# Mutations at the interface between an antibody Fv and UbiX

The surface of the flavin prenyltransferase UbiX poses a problem of mixed chemistry. Charged side chains and exposed backbone lie beside aromatic and aliphatic groups, so a binder must cover nonpolar surface while replacing the hydrogen bonds that polar groups lose when water is displaced. All structures and outcomes described here were predicted by a structural model and have not been verified by experiment.

Target sequence: MSVIIAITGASGIVLAERLIEELSKIKNIEIYTIISKNAENIMNYETFDIEKVRRLSGYIYREDELDAEISSSSFIADAMVIVPCSMKTLSSIANGFSDNLITRVAENILKLNKKLVVVPRDTPLSLNAIENMRKLKLQNALILPPNMAYYYKPKTVDDVTNFFVGKILDALGIENKLYERWKCQGFD

Starting Fv: VH: QVQLVESGGGVVQPGRSLRLSCAASGFTVNEVRMHWVRQAPGKGLEWVAVIQPISGPTSYIESVKGRFTISRDNSKNTLYLQMNSLRVEDTAVYYCALVESYNGKLLINWGQGTLVTVSS VL: DVVMTQSPLSLAVTLGQPASISCRSTQSTPKDRLFYQYNWFQQRPGQSPRRLIYKISNRDSGVPDRFSGSESGTDFTLKISRVEAEDVGLYYCMQMRPSRWTFGQGTKVEIK

Structure prediction before any mutation:
């Protein structure tokens, strides 16, 4: 399974680091990581281990590498996750603007009906952001905003991080036990 | 443990066809990237072809495009190389190889090779 | 197309002495190396290839520490700090892309 992880300039880049770490533990998952310039700027303000990401990724790219083979029709990944997804990246993909490696790969994923998971992060959301999420959903992207949930009774920041990474893994169809799942009351 | 066993090599005349097989165990051929690599007698390694996992896009070295076809049969867990319109310069030991990923490292496993000799 | 050029193509070394093999890529910029993997392979007589070095300088599992890899500019270097009898064989650099592998011509290493 070939998975592309795109890290863009929004709060929550730790989700990408943790996702890459979990994926790297699974045999036969090839990880292709793309890092935007704005994501590099976020690394100055948020805890993020760039050396771990470079070590655990099979391949790593910058967003300006427009001739990278992962943008080619001769190379087709099985899934793409944009985590976190900036409002700029969201808008570009929703409206078919393919000016960098991340948006070109996302366009190919959508064209070929491959799985695209988008983790949009902004608070509050503008009308334009909501409309762009709707447009991507109409193209069968999975929209997975990092909305808070407390039913698993988190005690640490890591518990919250693991919850969202677990949700992303669920979206990829990857079995995991990163969070306690909701149980139906009245059934054994 | 990963095991790859090539077969189907032999002596053939130019213009004829052969199909090489690579029987796999210890992994599922549909889930990994697989390659064919050849080595002419006394020469270096030359990459021939790749098949991507699942959806199966293929790529070939220019000298074999239109003549060779890489494929797999998931029910037999086997990789194939169909070689048509064989030429003397196709004479080589043919290896299959696979790429796995674990802990951020791409793991490469090779078969033992099978000899194809193209001569009149 | 990418070409990988090795030097020397043949190398005779006294047992216990160092050996060095260089490889040059026609893709010239250090920026391009972020998405290409460069490997070194050993092929002993009558055997399948075995990877020694991945990602330019990392030893593969079970590879003795006398083998090391480095880079300078467009050149990649494999070094053997002290050649042993078991090191006889062919050595290849390789650029690994998801849809294509490109090998150097090979370097034959022999004991004097």
């Amino acid at each position: 399974m070939s998975v592309i992880i795109a890290i863009t300039g929004a709060s929550g880049i730790v989700l990408a680091e943790r996702l890459i770490e979990e994926l790297s533990k699974i045999k036969n998952i090839e990880i292709y990581t793309i890092i935007s310039k704005n994501a590099e700027n976020i690394m100055n303000y948020e805890t993020f281990d760039i050396e771990k990401v470079r070590r655990l990724s099979g391949y790593i790219y910058r967003e300006d590498e427009l001739d990278a083979e992962i943008s080619s029709s001769s190379f087709i990944a099985d899934a793409m996750v944009i985590v976190p997804c900036s409002m700029k990246t969201l808008s570009s993909i929703a409206n078919g603007f393919s000016d960098n490696l991340i948006t070109r790969v996302a366009e190919n994923i959508l064209k070929l009906n491959k799985k695209l998971v988008v983790v949009p992060r902004d608070t509050p959301l503008s009308l334009n952001a909501i409309e762009n999420m709707r447009k991507l959903k109409l193209q069968n992207a999975l929209i997975l905003p990092p909305n808070m949930a407390y039913y698993y009774k988190p005690k640490t920041v890591d518990d919250v991080t693991n919850f969202f990474v677990g949700k992303i893994l669920d979206a990829l169809g990857i079995e995991n036990k990163l969070y306690e799942r909701w149980k139906c009351q009245g059934f054994d | 443990q990963v095991q790859l066993v090539e077969s189907g090599g032999g002596v053939v005349q130019p213009g004829r066809s052969l199909r090489l097989s690579c029987a796999a165990s210890g992994f599922t051929v549909n889930e990994v990237r697989m390659h064919w690599v050849r080595q002419a007698p006394g020469k270096g390694l030359e990459w021939v072809a790749v098949i991507q996992p699942i959806s199966g896009p293929t790529s070939y070295i220019e000298s074999v495009k239109g003549r060779f076809t890489i494929s797999r049969d998931n029910s037999k867990n086997t990789l194939y190389l169909q070689m048509n319109s064989l030429r003397v310069e196709d004479t080589a030991v043919y290896y299959c190889a696979l790429v796995e990923s674990y802990n951020g490292k791409l793991l490469i496993n090779w078969g033992q090779g099978t000899l194809v000799t193209v001569s009149s | 197309d990418v070409v990988m050029t090795q030097s020397p193509l043949s190398l005779a070394v006294t047992l216990g002495q160092p050996a060095s093999i260089s490889c040059r890529s026609t893709q010239s910029t250090p920026k391009d190396r972020l998405f290409y993997q460069y490997n070194w392979f050993q092929q002993r007589p009558g055997q399948s290839p075995r990877r020694l070095i991945y990602k330019i300088s990392n030893r593969d599992s079970g590879v003795p520490d006398r083998f090391s890899g480095s880079e300078s500019g467009t050149d990649f270097t494999l070094k053997i700090s002290r050649v042993e009898a078991e090191d006889v064989g062919l050595y290849y650099c390789m650029q690994m892309r998801p849809s294509r592998w490109t090998f150097g011509q090979g370097t034959k290493v022999e004991i004097k």

Binder residues are marked HC (heavy chain) or LC (light chain), and unmarked residues belong to the target. Numbering is sequential along each chain and follows no antibody scheme. Each round was compared with the parent sequence, the best design up to that point, and mutations were carried forward only where stated.

## CDR-L1 and the first heavy-chain loops

Round 1 introduced LC L34G in CDR-L1. The starting Fv could not be placed reliably on the target, so LC Leu34 had no assignable contacts. Predicted affinity rose sharply, and this variant became the parent sequence. LC Gly34 made no lasting contact itself, which suggested an indirect effect: the branched, nonpolar leucine may have kept the loop from settling against the target.

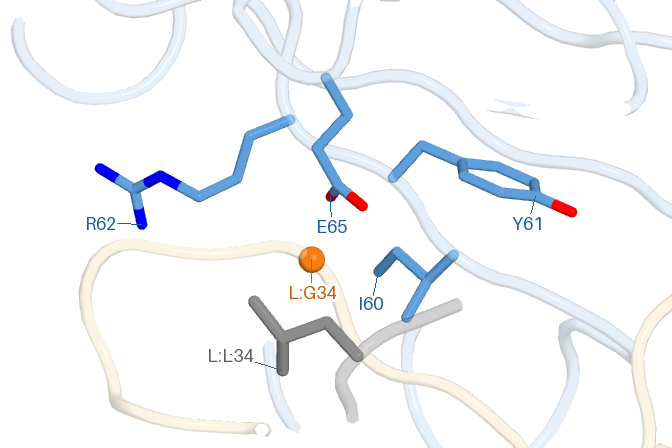
LC L34G near target Ile60, Tyr61, Arg62 and Glu65, with the old side chain in gray, the new residue in orange and target residues in blue. Each close-up shows one of several predicted models, with close polar atoms joined by dashes; the text counts only contacts that most of the models share.

Round 2 combined HC V32A/S55T. HC Val32 had grazed Asn28, while HC Ser55 had lightly touched Ile76, Asp78 and Lys114. The pair lowered predicted affinity. HC Ala32 had no steady partner, and HC Thr55 only brushed Ile76. A hydrogen bond from the HC Ser101 backbone to Asn28 disappeared, although LC Asp32 gained a salt bridge with Arg62. Loosening around Asn28 may have outweighed that gain, but neither mutation was tested alone.

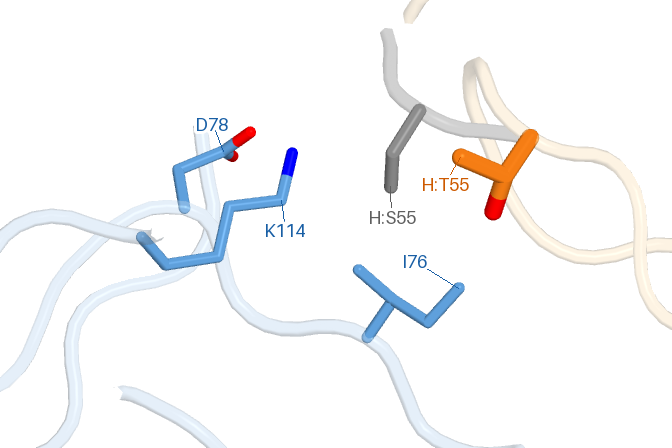
HC S55T beside target Ile76, Asp78 and Lys114.

In round 3, LC F35Y added a hydroxyl to a ring that had rested against Arg54 and Ile60. Predicted affinity was essentially unchanged. LC Tyr35 lay against Tyr61 instead, and the neighboring LC Tyr36 lost its hydrogen bond to Glu65. The ring appeared to have traded one modest contact for another.

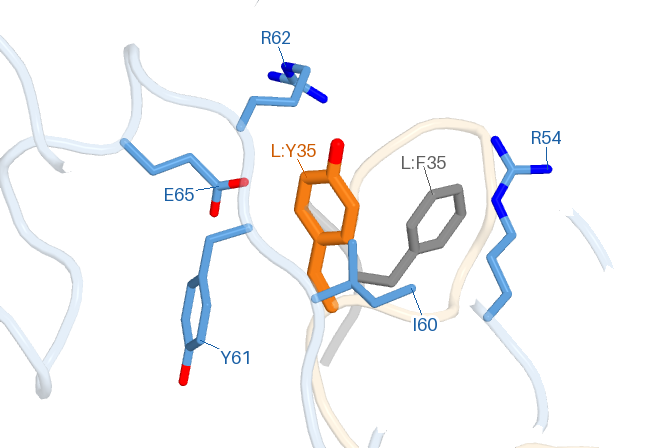
LC F35Y with target Arg54, Ile60, Tyr61, Arg62 and Glu65.

## CDR-H3 and the adjoining light-chain loops

Round 4 tested HC G104T with LC Q37W. HC Gly104, in CDR-H3, had skimmed Ser24, Arg55, Leu56 and Ser57, and LC Gln37 had hydrogen-bonded to the Gly58 backbone while packing against Tyr59. Predicted affinity fell steeply, and no dependable binding orientation remained. Threonine may have crowded a close approach that glycine allowed, or the bulky indole may have failed to fit where the glutamine amide had sat.

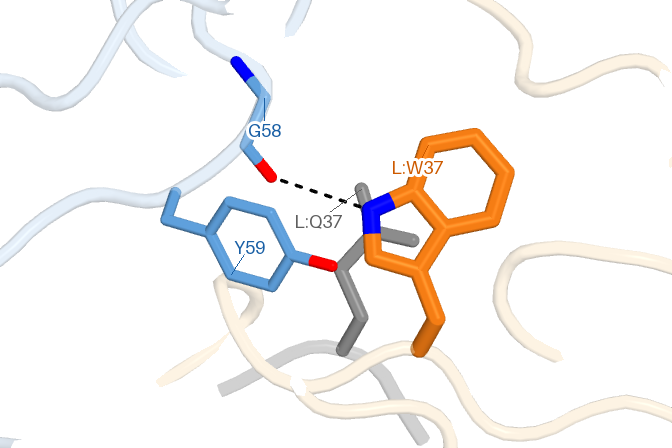
LC Q37W beside target Gly58 and Tyr59.

Both mutations of round 5, HC V99N/Y102V, lay in CDR-H3. HC Val99 had made marginal contact with Glu30, and HC Tyr102 had lain against Lys25 and Lys27. A large fall in predicted affinity followed, with the Fv no longer placed reliably. An aromatic ring can cover the methylene groups of lysines in a way that a short valine cannot, although the new asparagine could also have disturbed the loop.

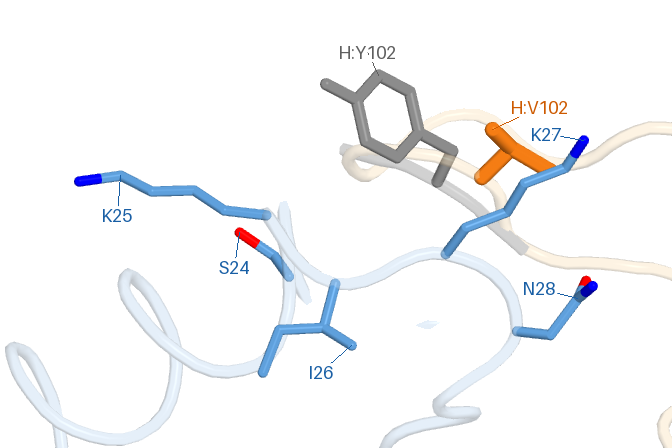
HC Y102V laid onto the parent pose, with target Ser24, Lys25, Ile26, Lys27 and Asn28.

Round 6 made the single mutation LC D32T, removing a carboxylate that had only glanced off Arg62. Predicted affinity held steady. LC Thr32 lightly touched Arg62 and Glu65, suggesting that the negative charge had contributed little at this peripheral position.

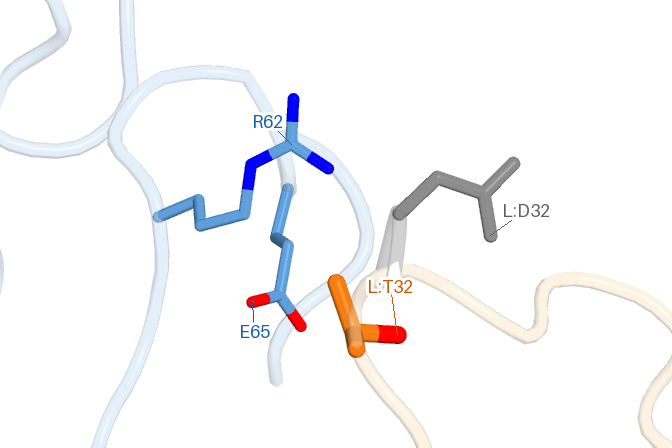
LC D32T near target Arg62 and Glu65, with the parent binder laid onto the new pose.

Round 7 returned to LC Phe35, and its packing against Arg54 and Ile60, with LC F35L. There was no appreciable change in predicted affinity. LC Leu35 made no persistent contact, and hydrogen bonds from LC Tyr36 to Glu65 and from LC Gln37 to the Gly58 backbone were lost. These interactions thus seemed dispensable, which also made the loss of the LC Gln37 hydrogen bond an unlikely sole explanation for round 4.

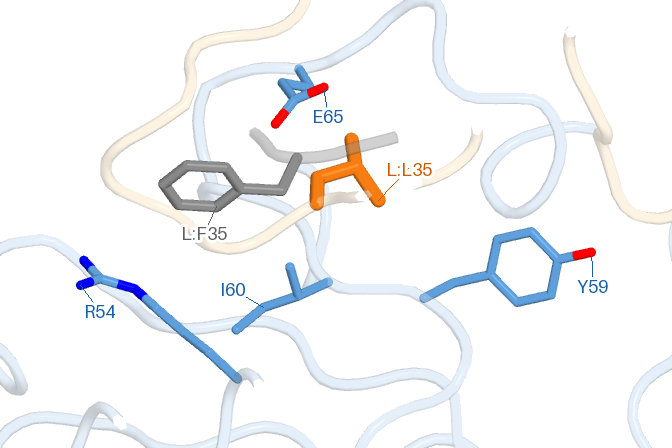
LC F35L with target Arg54, Tyr59, Ile60 and Glu65.

Round 8 paired HC G104Y with LC S99K. HC Gly104 had sat just within reach of Ser24 and the Arg55–Ser57 segment, and LC Ser99, in CDR-L3, had brushed Glu69. Predicted affinity dropped heavily, leaving no credible pose, even though lysine might have complemented Glu69. As in round 4, there may have been no room for a side chain at HC position 104, but both tests included a second mutation.

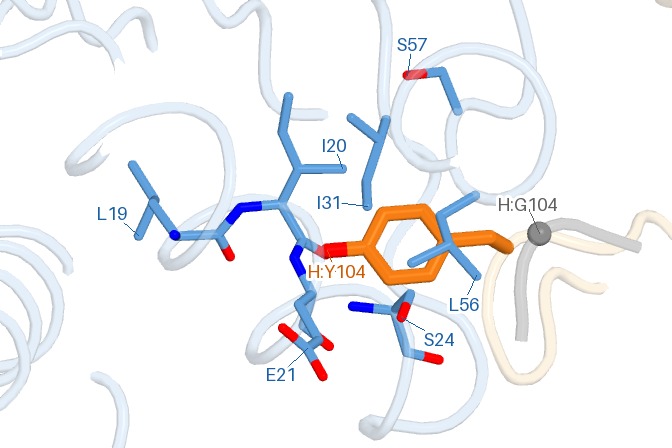
HC G104Y laid onto the parent pose, among target Leu19, Ile20, Glu21, Ser24, Ile31, Leu56 and Ser57.

In round 9, the mutations were HC S101L and LC P98V. The HC Ser101 backbone had hydrogen-bonded to both the backbone and the side chain of Asn28, while its hydroxyl bonded to the Ile29 backbone and the residue packed against Glu30. LC Pro98 had nestled against Tyr32, Tyr59 and Phe75. The variant suffered a severe fall in predicted affinity and could not be positioned with confidence. Leucine has no polar group to offer the Ile29 backbone, and valine lacks the ring that restrains a proline-containing loop, so either change could have been responsible.

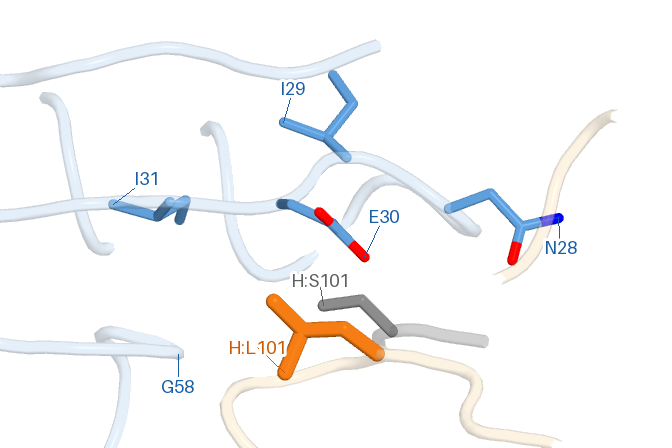
HC S101L beside target Asn28, Ile29, Glu30, Ile31 and Gly58.

## CDR-L1, CDR-H2 and the flanks of the site

Round 10 introduced LC G34N where glycine had made no steady contact. Predicted affinity stayed about level. LC Asn34 packed against Ile60 and LC Phe35 gained contact with Glu65, while LC Tyr36 lost its hydrogen bond to that glutamate. Asparagine, like glycine, readily adopts unusual backbone angles, so the gain in round 1 may have reflected loop conformation more than empty space.

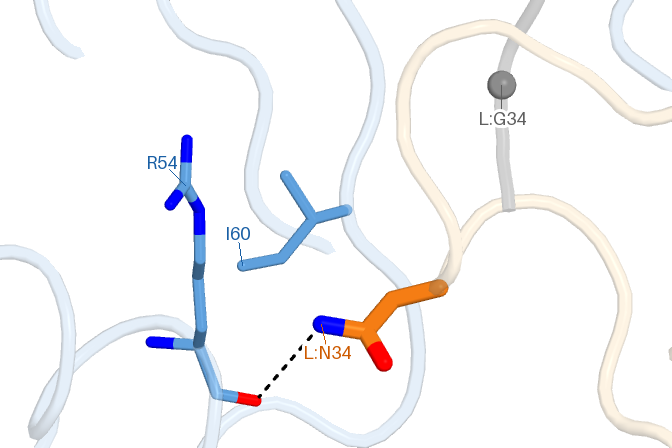
LC G34N near target Arg54 and Ile60, with the parent binder laid onto the new pose.

Round 11 joined HC I54R to LC G34L, the starting residue at that position. HC Ile54, in CDR-H2, had packed against Met1, and LC Gly34 had no regular partner. Predicted affinity fell by a wide margin. HC Arg54 formed a salt bridge with Asp78 and a hydrogen bond to the Ile76 backbone, and LC Leu34 met Ile50 and Arg54. However, the Fv shifted, losing the HC Pro57 contact with Ile76, the HC Glu100 salt bridge with Lys27 and a hydrogen bond from the HC Ser101 backbone to Asn28. Round 1 made leucine the likelier cause, although the arginine could have contributed.

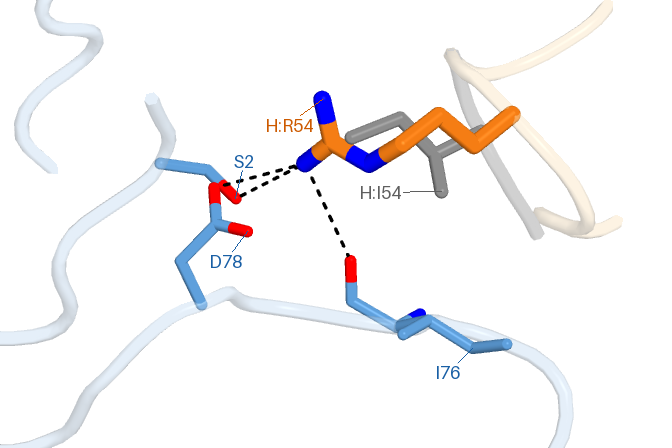
HC I54R near target Ser2, Ile76 and Asp78, with the parent binder laid onto the new pose.

In round 12, LC R97K exchanged one basic residue for another at a CDR-L3 position that had packed against Glu69. The effect on predicted affinity was negligible. LC Lys97 only skimmed Tyr59 and Glu69, and the bond between LC Tyr36 and Glu65 again lapsed. The guanidinium group therefore seemed unnecessary when a long, positive side chain remained.

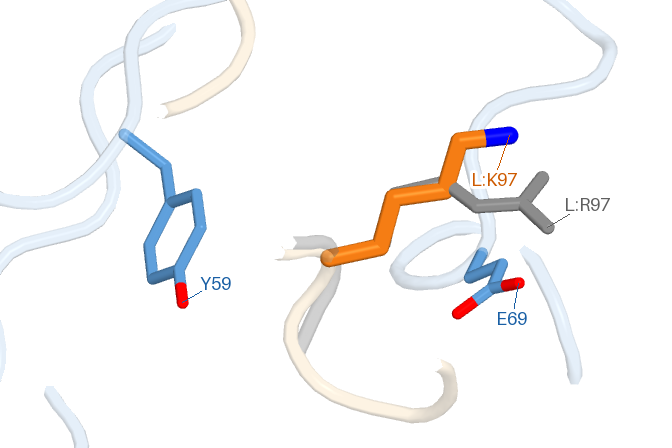
LC R97K with target Tyr59 and Glu69.

Round 13 examined HC S59Y/S101N. HC Ser59 had lacked a stable contact, whereas HC Ser101 had bonded to Asn28 and Ile29 and touched Glu30. Predicted affinity remained comparable to that of the parent sequence. HC Asn101 preserved the hydrogen bonds without the Glu30 packing, and HC Tyr59 bonded to the Ser74 backbone. Hydrogen bonds from LC Tyr36 to Glu65 and from LC Lys55 to the Arg54 backbone were lost. A small amide could apparently stand in for the serine hydroxyl, though the paired mutations might have offset each other.

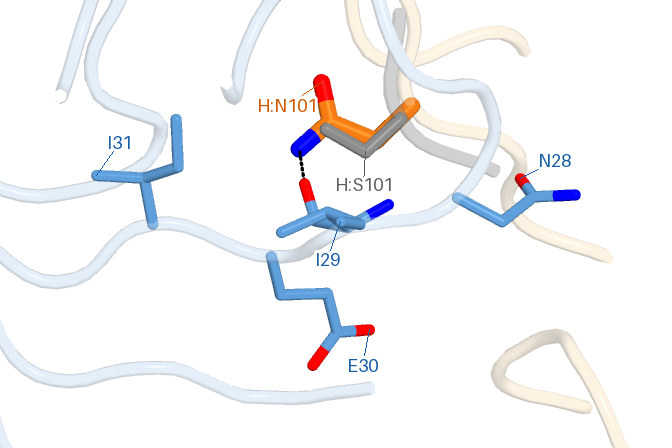
HC S101N beside target Asn28, Ile29, Glu30 and Ile31.

## The nonpolar patch and its polar borders

Round 14 combined HC I54M with LC P98F, altering the residue that covered Met1 and the one set against Tyr32, Tyr59 and Phe75. Predicted affinity declined. HC Met54 held no steady contact, while LC Phe98 retained the aromatic partners and also reached Glu69 and Ile70. The broader contact may not have repaid the loss of proline's rigidity or of the Met1 packing.

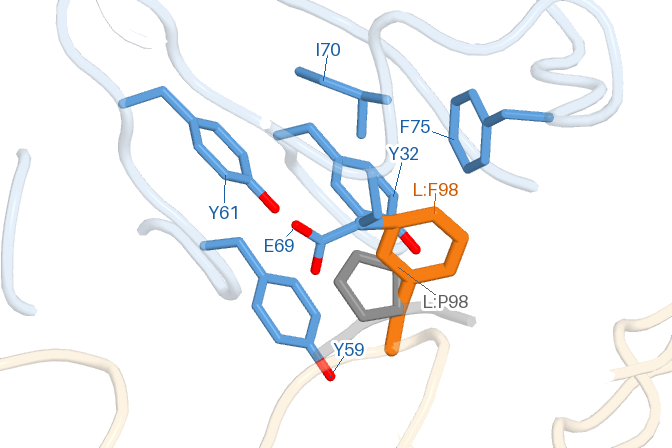
LC P98F among target Tyr32, Tyr59, Tyr61, Glu69, Ile70 and Phe75.

Round 15 replaced light-chain lysines through LC K31S/K55H. LC Lys31 had no consistent partner, but LC Lys55, in CDR-L2, had hydrogen-bonded to the backbone of Arg54, Arg55 and Ser57. The result was a large drop in predicted affinity, with no trustworthy pose. Lysine suits the exposed carbonyls at the end of a helix, and the shorter, mostly neutral histidine probably could not cap them, though this mutation was not isolated.

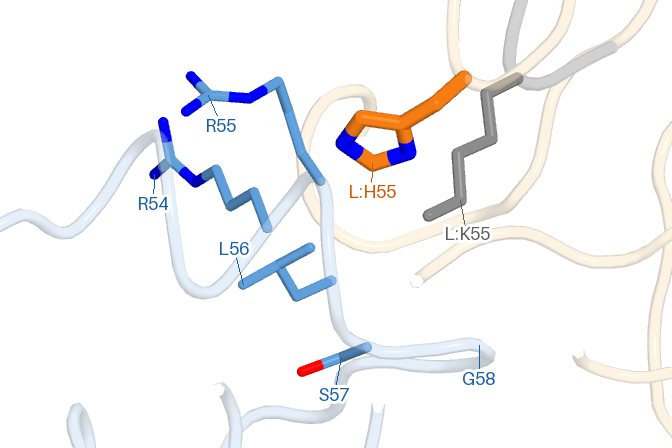
LC K55H beside target Arg54, Arg55, Leu56, Ser57 and Gly58.

In round 16, HC E100R/N103L changed CDR-H3. HC Glu100 had formed a salt bridge with Lys27 and packed against Asn28, and HC Asn103 had paired backbone to backbone with Ser24. Together, the mutations reduced predicted affinity. HC Leu103 kept the backbone bond and added packing against Lys25, but HC Arg100 merely grazed Asn28. LC Asp32 gained a salt bridge with Arg62, while a bond from HC Ser101 to Asn28, the LC Tyr36 bond to Glu65 and the LC Pro98 contact with Phe75 were lost. Charge reversal beside Lys27 was the more plausible cause.

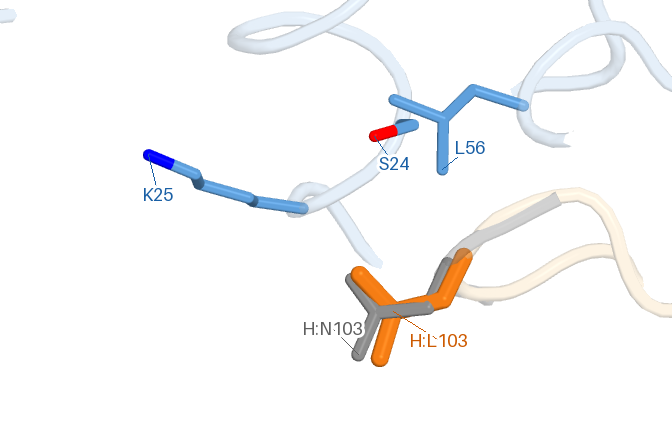
HC N103L with target Ser24, Lys25 and Leu56.

Round 17 tested HC M34S/P57A. HC Met34, in CDR-H1, had made no sustained target contact, and HC Pro57, in CDR-H2, had rested on Ile76. Predicted affinity rose, and both mutations were carried forward. HC Ser34 likewise had no steady partner, and HC Ala57 kept the Ile76 contact. Nearby, HC Ile54 gained packing against Asp78, and HC Ser55 settled against Ile76. Either a freer CDR-H2 backbone or repacking beneath CDR-H1 could have let the loop sit closer.

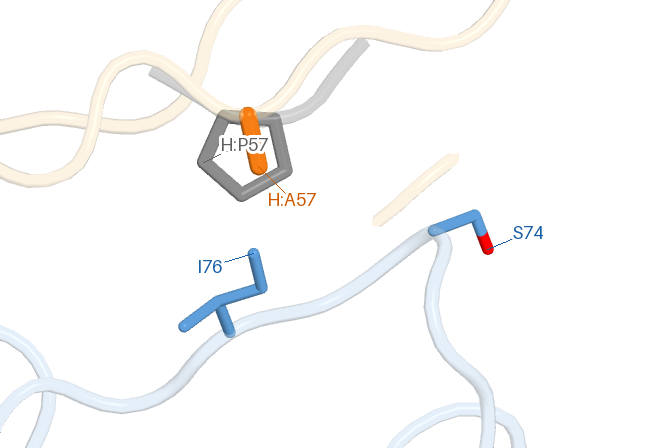
HC P57A near target Ser74 and Ile76.

## The interface as a whole

The best design came from round 17 and carried LC L34G and HC M34S/P57A. Its predicted affinity was far above that of the starting Fv, although the modelled interface was only moderately certain.

Final Fv: VH: QVQLVESGGGVVQPGRSLRLSCAASGFTVNEVRSHWVRQAPGKGLEWVAVIQPISGATSYIESVKGRFTISRDNSKNTLYLQMNSLRVEDTAVYYCALVESYNGKLLINWGQGTLVTVSS VL: DVVMTQSPLSLAVTLGQPASISCRSTQSTPKDRGFYQYNWFQQRPGQSPRRLIYKISNRDSGVPDRFSGSESGTDFTLKISRVEAEDVGLYYCMQMRPSRWTFGQGTKVEIK

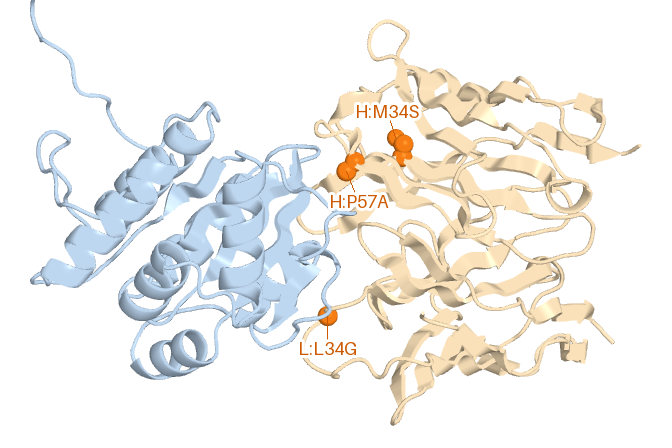
The final complex, with the target in pale blue, the binder in pale orange and side chains that differ from the start as orange spheres.

The predictions favored a CDR-H3 fitted closely to the Ser24–Ile29 segment, with an acid at HC 100 facing Lys27, a small hydrogen-bonding residue at HC 101, an aromatic ring at HC 102 over Lys25 and Lys27, and glycine at HC 104. They also favored LC Lys55 at the helix end, compact LC Pro98 against Tyr32, Tyr59 and Phe75, and a CDR-H2 in which HC Ile54 covered Met1 and small residues met Ile76. Most of these preferences came from paired mutations and remained inferences.

Further support in the final model came from HC Gln52 against Phe75, HC Leu106 and LC Gln37 against Tyr59, and LC Ser99 bonded to Glu69. HC Arg33 formed a salt bridge with Glu30, as did LC Arg33 with Glu65, despite lying near the like charge of Arg62.

LC positions 32, 35 and 97 tolerated the substitutions tried, and LC 34 accepted glycine or asparagine. The predictions argued against leucine at LC 34 and, less directly, against bulk at HC 104, positive charge at HC 100, and adding peripheral contacts at the cost of the hydrogen bonds between CDR-H3 and Asn28.